# A minibinder for a LAGLIDADG homing endonuclease domain: edits and predicted effects

The target is a homing endonuclease LAGLIDADG domain-containing protein from Flavobacteriaceae.

Target sequence: MFKKEFKRIASLENGTFYYHDKNIAVGGGVRSPRIIYLLMVDYKGYTIKIKNETGFSYHGIITCEMKTNGKPLEFELTTRSNFSSLFRRNKERFQINARHLNVEAFLKQSDILKELEQVARKDLFEPTITGVYDGSIFRLTTKYHLQFSDWTQVLEPFISFYKQWIDKYTETKH

Starting binder sequence: SLKDEIIGEKDPERALSMIFNATGLTNKEKIKILYQAIEAREALPPSEENQRAKDILFDGIEYLAQ

The two are predicted to dock like this:
Amino acid sequence: MFKKEFKRIASLENGTFYYHDKNIAVGGGVRSPRIIYLLMVDYKGYTIKIKNETGFSYHGIITCEMKTNGKPLEFELTTRSNFSSLFRRNKERFQINARHLNVEAFLKQSDILKELEQVARKDLFEPTITGVYDGSIFRLTTKYHLQFSDWTQVLEPFISFYKQWIDKYTETKH
Amino acid sequence: SLKDEIIGEKDPERALSMIFNATGLTNKEKIKILYQAIEAREALPPSEENQRAKDILFDGIEYLAQ
């Protein structure tokens, strides 16, 4: 069950897990559950925030903010659809566009992102990952829908990727 | 304490106003206090009013966690 898996990961990562189940009005006198799984993991002074929402909608978002000049670090990773991928010779699922070639190379060489790409090859897992700098804060953001069979299996790899990014591109927060 | 005042506040929207206006607290600390307020309401008899209050307090947690 998802709640048990979030609790397990929170214990493993020495993080904090918040859970809430409510009913929302969805129109026409109909109500639907809205269930929120929020996991917060601290790593080297940075907080990785994972929110999965189920019930009326099925989506996940992961964020991490860093106070750094991240302009050269900006990137976007998107997932090609399974249909589009059938017509490509190299069968790559992830499309990576980065401001600088060294960031693009790092992302393409990440074994963790290759593991996540294997999930995308086998299922309807189609994440987007962005790194965006707003002039003071660099924010990593990951978005994905939860309508695939193994969505809990991606949580630890995502945490590992965020840690890999922090290790590569930041100094320890003081 | 401000924490105890927020946890004991019967109006969930007022509790959110108090936490959002609080100084000297990080968003993580604010989230923790709001979740403790939800937990305090778990000890109350079930009611639609009590459920609505918990829903509103958690909406505040989601806002702070963005």

Every structure and every binding effect described here was computed, not measured in a laboratory.

Trial 1. K32L/D55Y/I61L was tried on the starting design, the first reference, and was predicted to bind far more weakly. In the reference, Asp55 on helix 4 hydrogen-bonded to the target's His20 and packed against its Lys22, while Lys32 and Ile61 only grazed Tyr18 and Leu38. The model could not place the edited binder reliably. Losing the negative charge beside Lys22 may have contributed, but the three edits cannot be separated. The reference stayed unchanged.

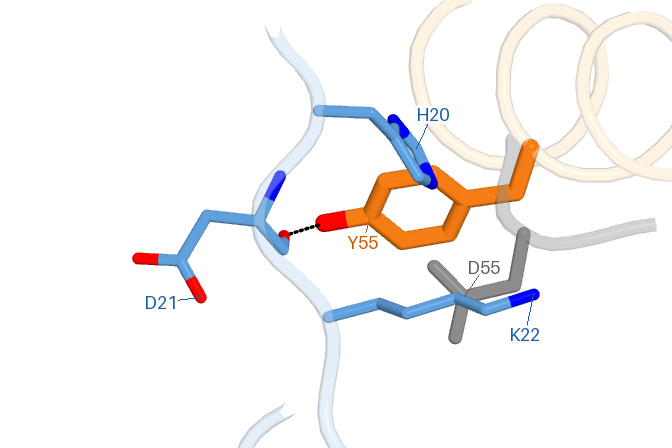
D55Y near the target's His20, Asp21 and Lys22, with the old side chain gray, the new one orange and the target's residues blue. In every panel, a dashed line is a polar contact in that particular model; the text counts only contacts that most of the models share.

Trial 2. Q51H/F58R ranked far lower than the reference. Both residues are on helix 4. Gln51 made only slight contact with the target's His20 and Asp21, but Phe58 packed against Tyr18, Tyr19, His20 and Ile36. No dependable position emerged for the variant. A likely reason is that charged arginine is a poor substitute for an aromatic ring in a largely nonpolar, aromatic pocket, though Q51H changed too. Neither edit was kept.

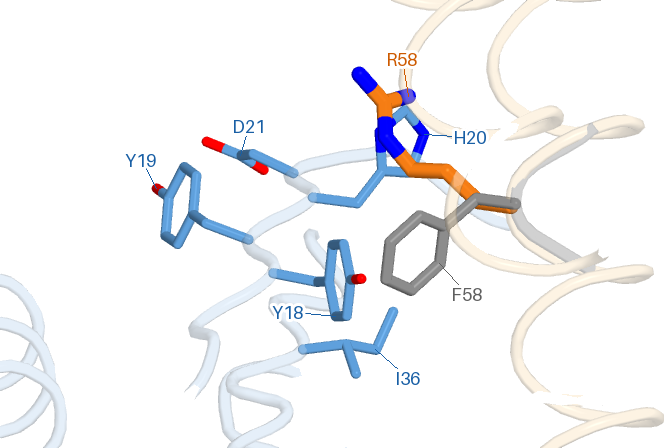
F58R, laid onto the earlier design's pose, near the target's Tyr18, Tyr19, His20 and Ile36.

Trial 3. K54R left the predicted binding about the same. This helix 4 side chain lightly touched the target's His20 before and after the edit. Both residues are long and positively charged, which probably explains the small effect. The reference kept Lys54.

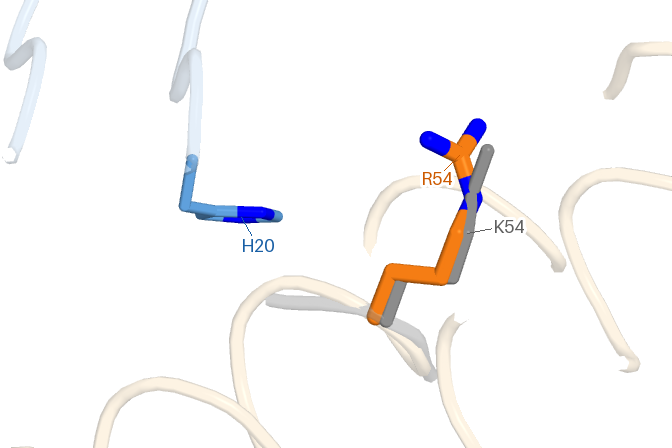
K54R near the target's His20.

Trial 4. N27E/Y35S/E62L was predicted to bind more weakly than the reference. On helix 3, Glu27 formed a new salt bridge with the target's Lys49, where Asn27 had made no steady contact. Ser35 still packed against Tyr18 but lost the hydrogen bond that the tyrosine side chain had made to the backbone of Tyr19. On helix 4, Leu62 kept the packing on Ile36 but gave up Glu62's salt bridges with Arg34 and Lys51. The lost polar contacts probably outweighed the new one. None of the three was carried forward.

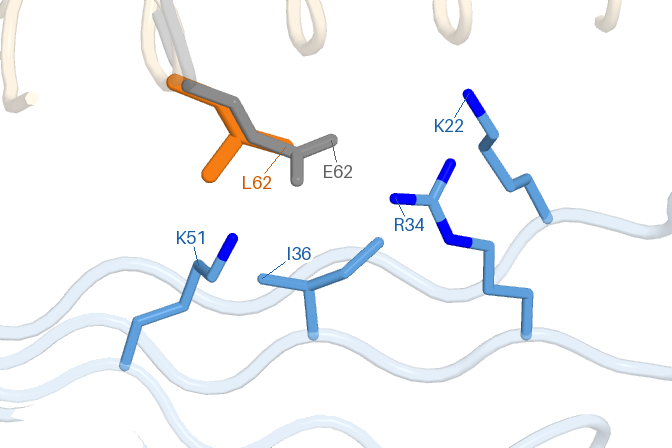
E62L near the target's Arg34, Ile36 and Lys51.

Trial 5. N27E/R41H ranked higher than the reference and replaced it, so both edits were carried forward. Glu27 again paired with the target's Lys49, a natural match of opposite charges. Residue 41, also on helix 3, had no steady target contact in either form. Lys28 now packed on Asp42 as well as pairing with it, while the backbone of Gln66 lost its hydrogen bond to Lys49. The new salt bridge is a plausible cause, but R41H was not tested separately.

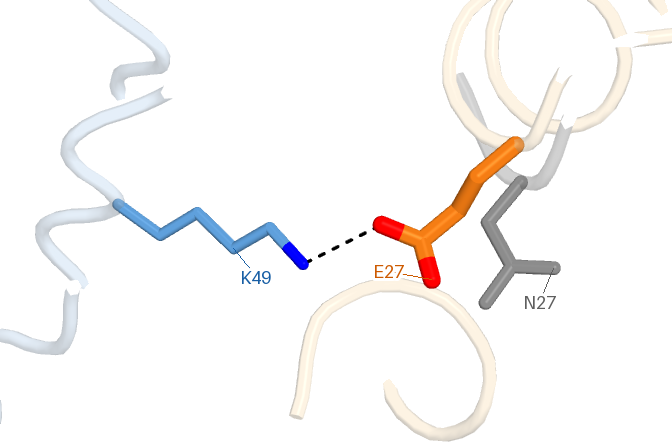
N27E near the target's Lys49.

Trial 6. I56Q/E62L was predicted to bind more weakly than the new reference. Residue 56, on helix 4, made no steady target contact before or after. Leu62 retained its packing on the target's Ile36 but lost the salt bridges with Arg34 and Lys51. Lys28 gained a hydrogen bond and packing at Thr47, which apparently did not compensate. The lost charge pairing is the likelier reason, although two edits were made. The reference stood.

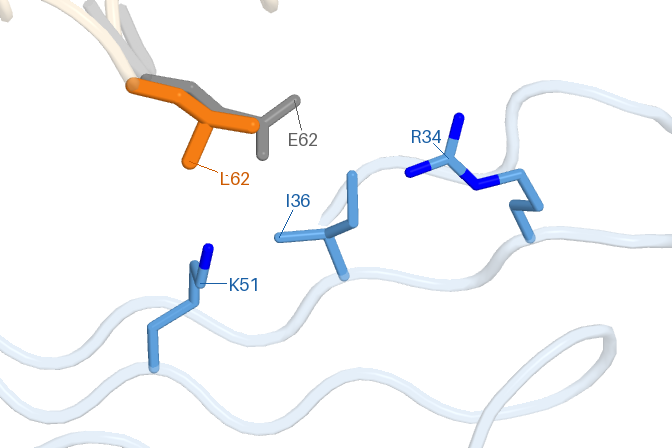
E62L near the target's Arg34, Ile36 and Lys51.

Trial 7. I31V made no real difference to the predicted binding. On helix 3, valine packed against the target's Tyr18 and Met40 just as isoleucine had. The two side chains are both nonpolar and differ little in size, which fits the result. Ile31 remained in the reference.

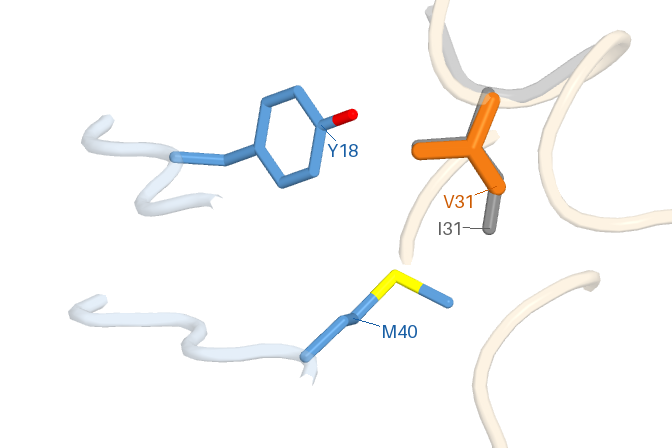
I31V near the target's Tyr18 and Met40.

Trial 8. I31K, at the same position, ranked far lower than the reference. The lysine still packed on the target's Met40 but no longer on Tyr18, and the whole binder shifted. That shift broke Glu27's salt bridge with Lys49 and Lys28's with Asp42. New contacts appeared, including a salt bridge from the binder's Glu48 to the target's Arg31, without rescuing the prediction. A positive charge probably suits this nonpolar contact poorly. The edit was dropped.

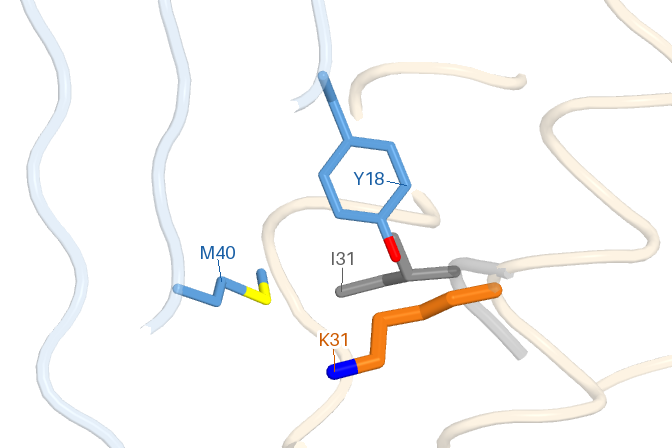
I31K near the target's Tyr18 and Met40.

Trial 9. I31K/E62L was also predicted to bind far more weakly than the reference. It combined a charge at the position facing the target's Tyr18 and Met40 with the loss of the one that paired with Arg34 and Lys51. The model gave no trustworthy placement, so new contacts cannot be read. I31K alone had already been predicted to be very damaging, and may account for much of this result. The reference was retained.

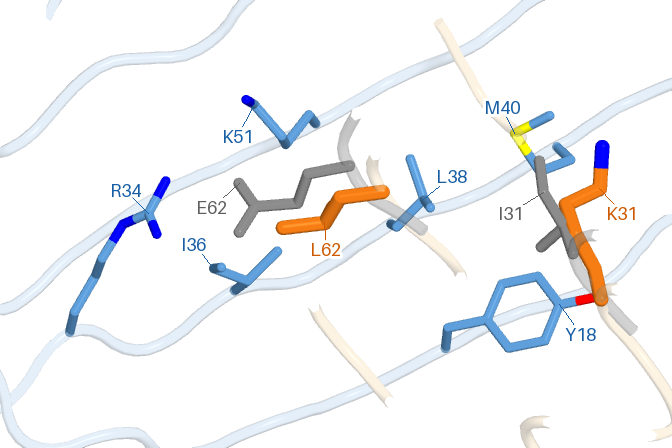
I31K and E62L near the target's Tyr18, Met40, Arg34, Ile36 and Lys51.

Trial 10. E62L, made alone, ranked lower than the reference. Leucine kept the packing on the target's Ile36, but both salt bridges, to Arg34 and Lys51, disappeared. With no other edit present, the drop belongs to this substitution, and the missing negative charge is its most likely cause. Glu62 was kept.

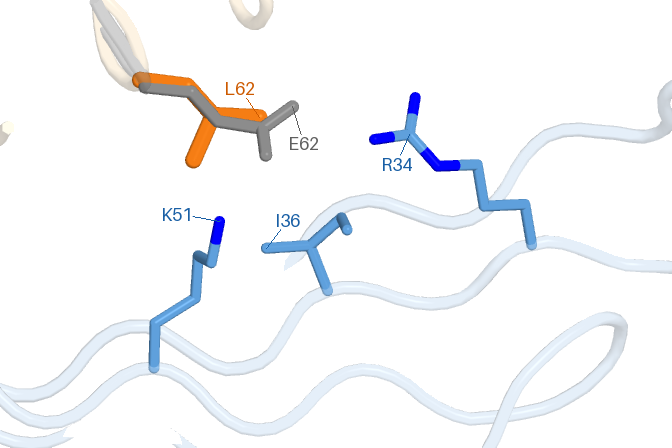
E62L near the target's Arg34, Ile36 and Lys51.

Trial 11. F58H was predicted to bind far more weakly than the reference. Phe58 had packed against the target's Tyr18, Tyr19, His20 and Ile36. Histidine also has an aromatic ring, but a smaller and more polar one, which may fill this site less well. The variant's position could not be modelled with any certainty, so its own contacts are unknown. Phe58 stayed.

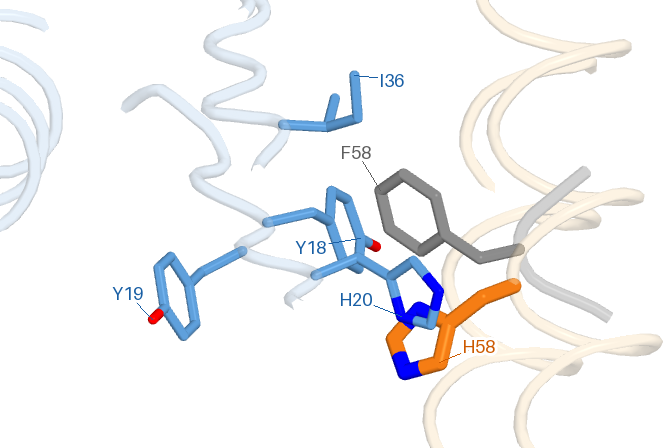
F58H near the target's Tyr18, Tyr19, His20 and Ile36.

Trial 12. Y35F/K54Q/E62W ranked far lower than the reference. Phenylalanine lacks the hydroxyl group that let Tyr35 hydrogen-bond to the backbone of the target's Tyr19, and tryptophan cannot form Glu62's salt bridges with Arg34 and Lys51. Lys54 had only brushed His20. These losses could explain the drop, but the binder's placement was unresolved and the edits came together. None was adopted.

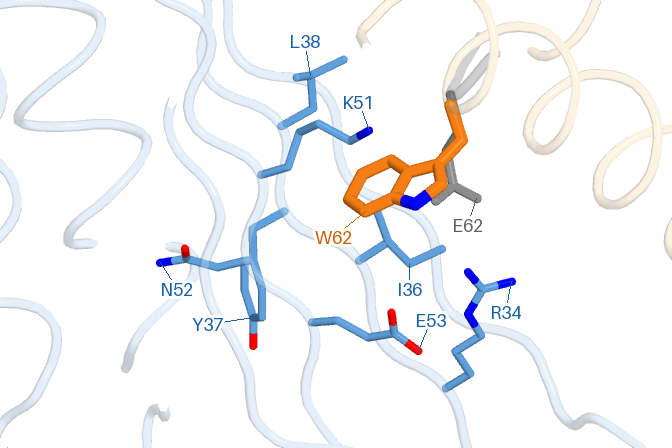
E62W near the target's Arg34, Ile36, Leu38 and Lys51.

Trial 13. Y35F/D55R/E62K was predicted to bind far more weakly than the reference. Asp55 had hydrogen-bonded to the target's His20 and packed on Lys22, and Glu62 had paired with Arg34 and Lys51. Two acidic residues thus became basic ones facing basic target residues, so repulsion is a reasonable explanation. No reliable arrangement was found to confirm it, and Y35F may have added to the loss. The reference did not change.

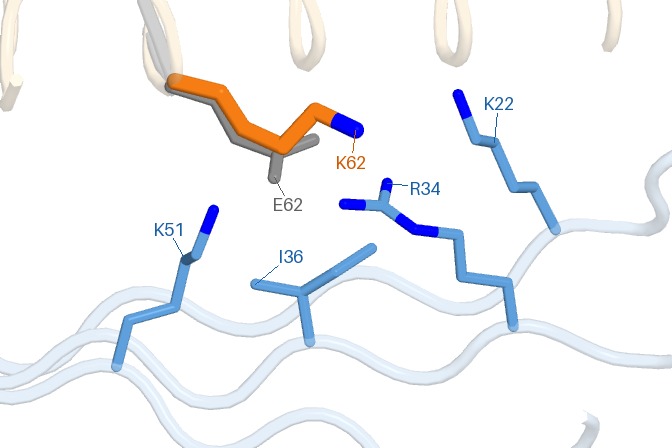
E62K, laid onto the earlier design's pose, near the target's Arg34, Ile36 and Lys51.

Trial 14. K54R, now made on the reference carrying N27E/R41H, again gave essentially equal predicted binding. Either side chain touched the target's His20 only lightly, and the positive charge was preserved. Lysine was left in place.

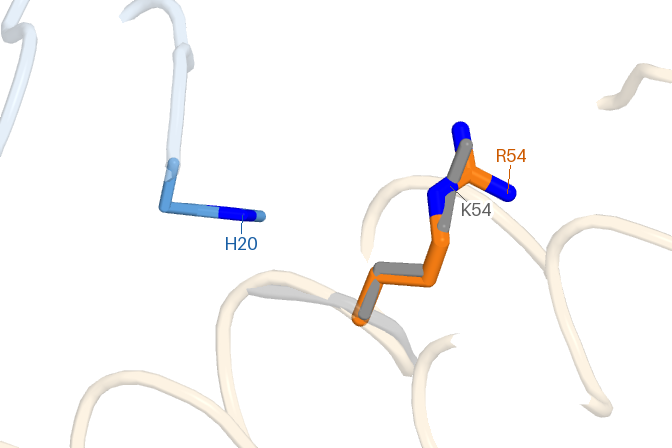
K54R near the target's His20.

Trial 15. E27R/F58M/I61V ranked far lower than the reference. Arg27 would put a positive charge where Glu27 had paired with the target's Lys49, and Met58 would replace the aromatic ring packed among Tyr18, Tyr19, His20 and Ile36. Ile61 had only skimmed Leu38. Either of the first two changes could be harmful, but the model did not settle on a position and the trial cannot divide the blame. All three were discarded.

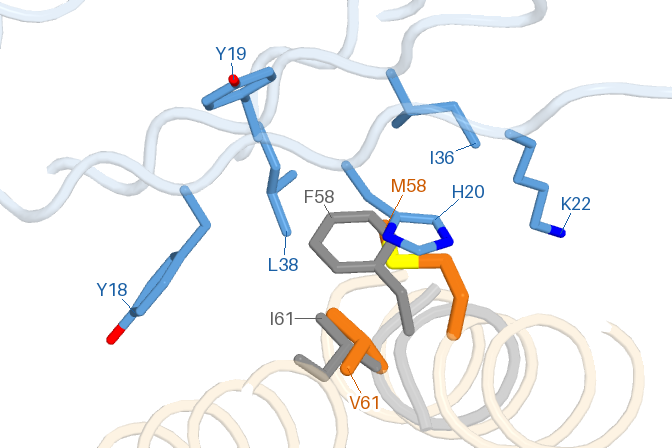
F58M and I61V near the target's Tyr18, Tyr19, His20, Ile36 and Leu38.

Trial 16. F20R/I38N/A40K was predicted to bind more tightly than the reference, and all three edits were carried forward. Residue 20 is on helix 2, and residues 38 and 40 are on helix 3. None had made steady target contact before, and afterwards only Asn38 lightly touched the target's His20. The contacts therefore do not explain the gain, nor show which edit mattered.

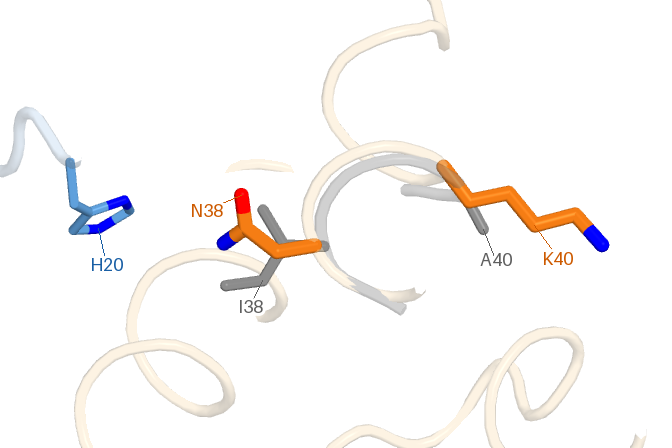
I38N and A40K near the target's His20.

Trial 17. A65F ranked higher than the reference and became the new one. Near the end of helix 4, Ala65 had packed only on the target's Leu38. Phe65 packed on Leu38, Leu39, Met40, Lys49 and Ile50, and its backbone hydrogen-bonded to Lys49. Phe58 also reached Leu38, while Ile31 lost its contact with Met40. The larger nonpolar side chain probably helped by covering more of this surface.

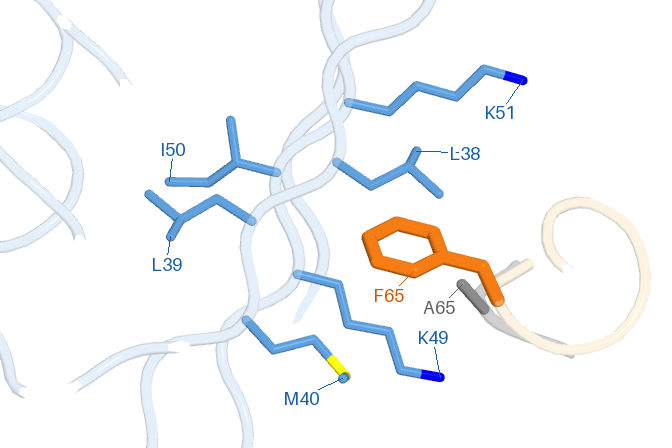
A65F near the target's Leu38, Leu39, Met40, Lys49 and Ile50.

Trial 18. K28Y/N38Q was predicted to bind more weakly than the reference. Lys28 had formed a salt bridge with the target's Asp42 and contacted Thr47. Tyr28 packed on Met40 instead. Gln38 gained a hydrogen bond to His20, but this apparently did not offset the lost charge pairing. The edits were not tested separately, and neither was kept.

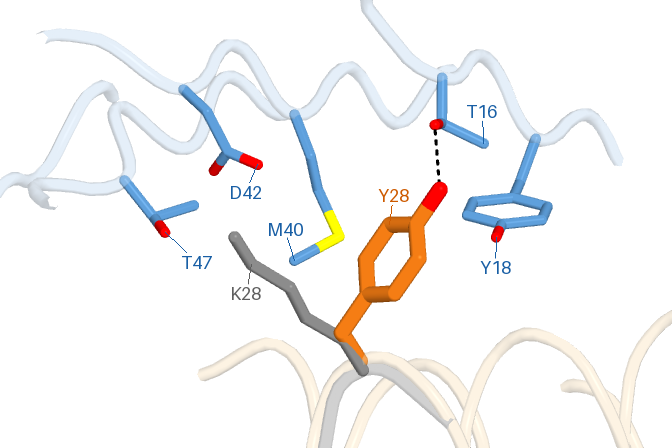
K28Y near the target's Tyr18, Met40, Asp42 and Thr47.

The best design overall was the one from trial 17, carrying F20R/N27E/I38N/A40K/R41H/A65F. It was predicted to bind far more tightly than the starting design.

Final binder sequence: SLKDEIIGEKDPERALSMIRNATGLTEKEKIKILYQANEKHEALPPSEENQRAKDILFDGIEYLFQ

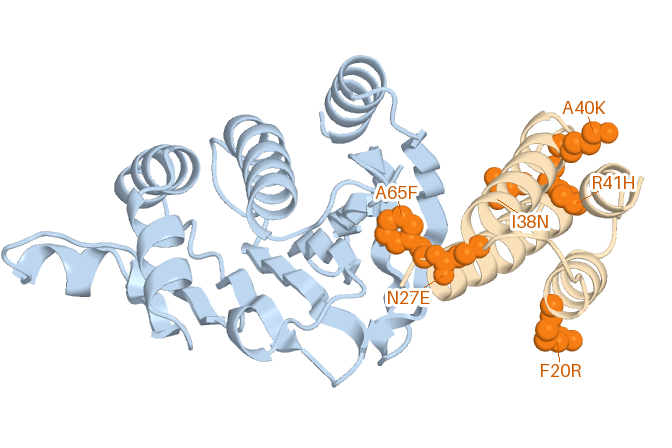
The whole final complex, with the target pale blue, the binder pale orange and the side chains that differ from the start shown as orange spheres.

## What this target wants from a binder

The predictions favor nonpolar side chains at the center of the interface, ringed by charges that match the target's. Position 58 favors phenylalanine: histidine alone was predicted to be far worse, and arginine and methionine fared as badly in combinations. Position 31 accepts isoleucine or valine but not lysine. Position 65 favors a large phenylalanine over alanine.

Around them, Glu62 should stay acidic to pair with the target's Arg34 and Lys51, since leucine alone weakened the prediction. Glu27 opposite Lys49 and Lys28 opposite Asp42 also look useful, though their evidence comes from combined edits. Asp59 pairs with Lys22 and was never varied. Tyr35 and Asp55 make sensible polar contacts, but neither was changed alone. Position 54 tolerates lysine or arginine.

The main things to avoid are a charge in the nonpolar center and the loss or reversal of a charge that pairs with the target. The gain from F20R/I38N/A40K is best reused as a set, because its cause remains unresolved.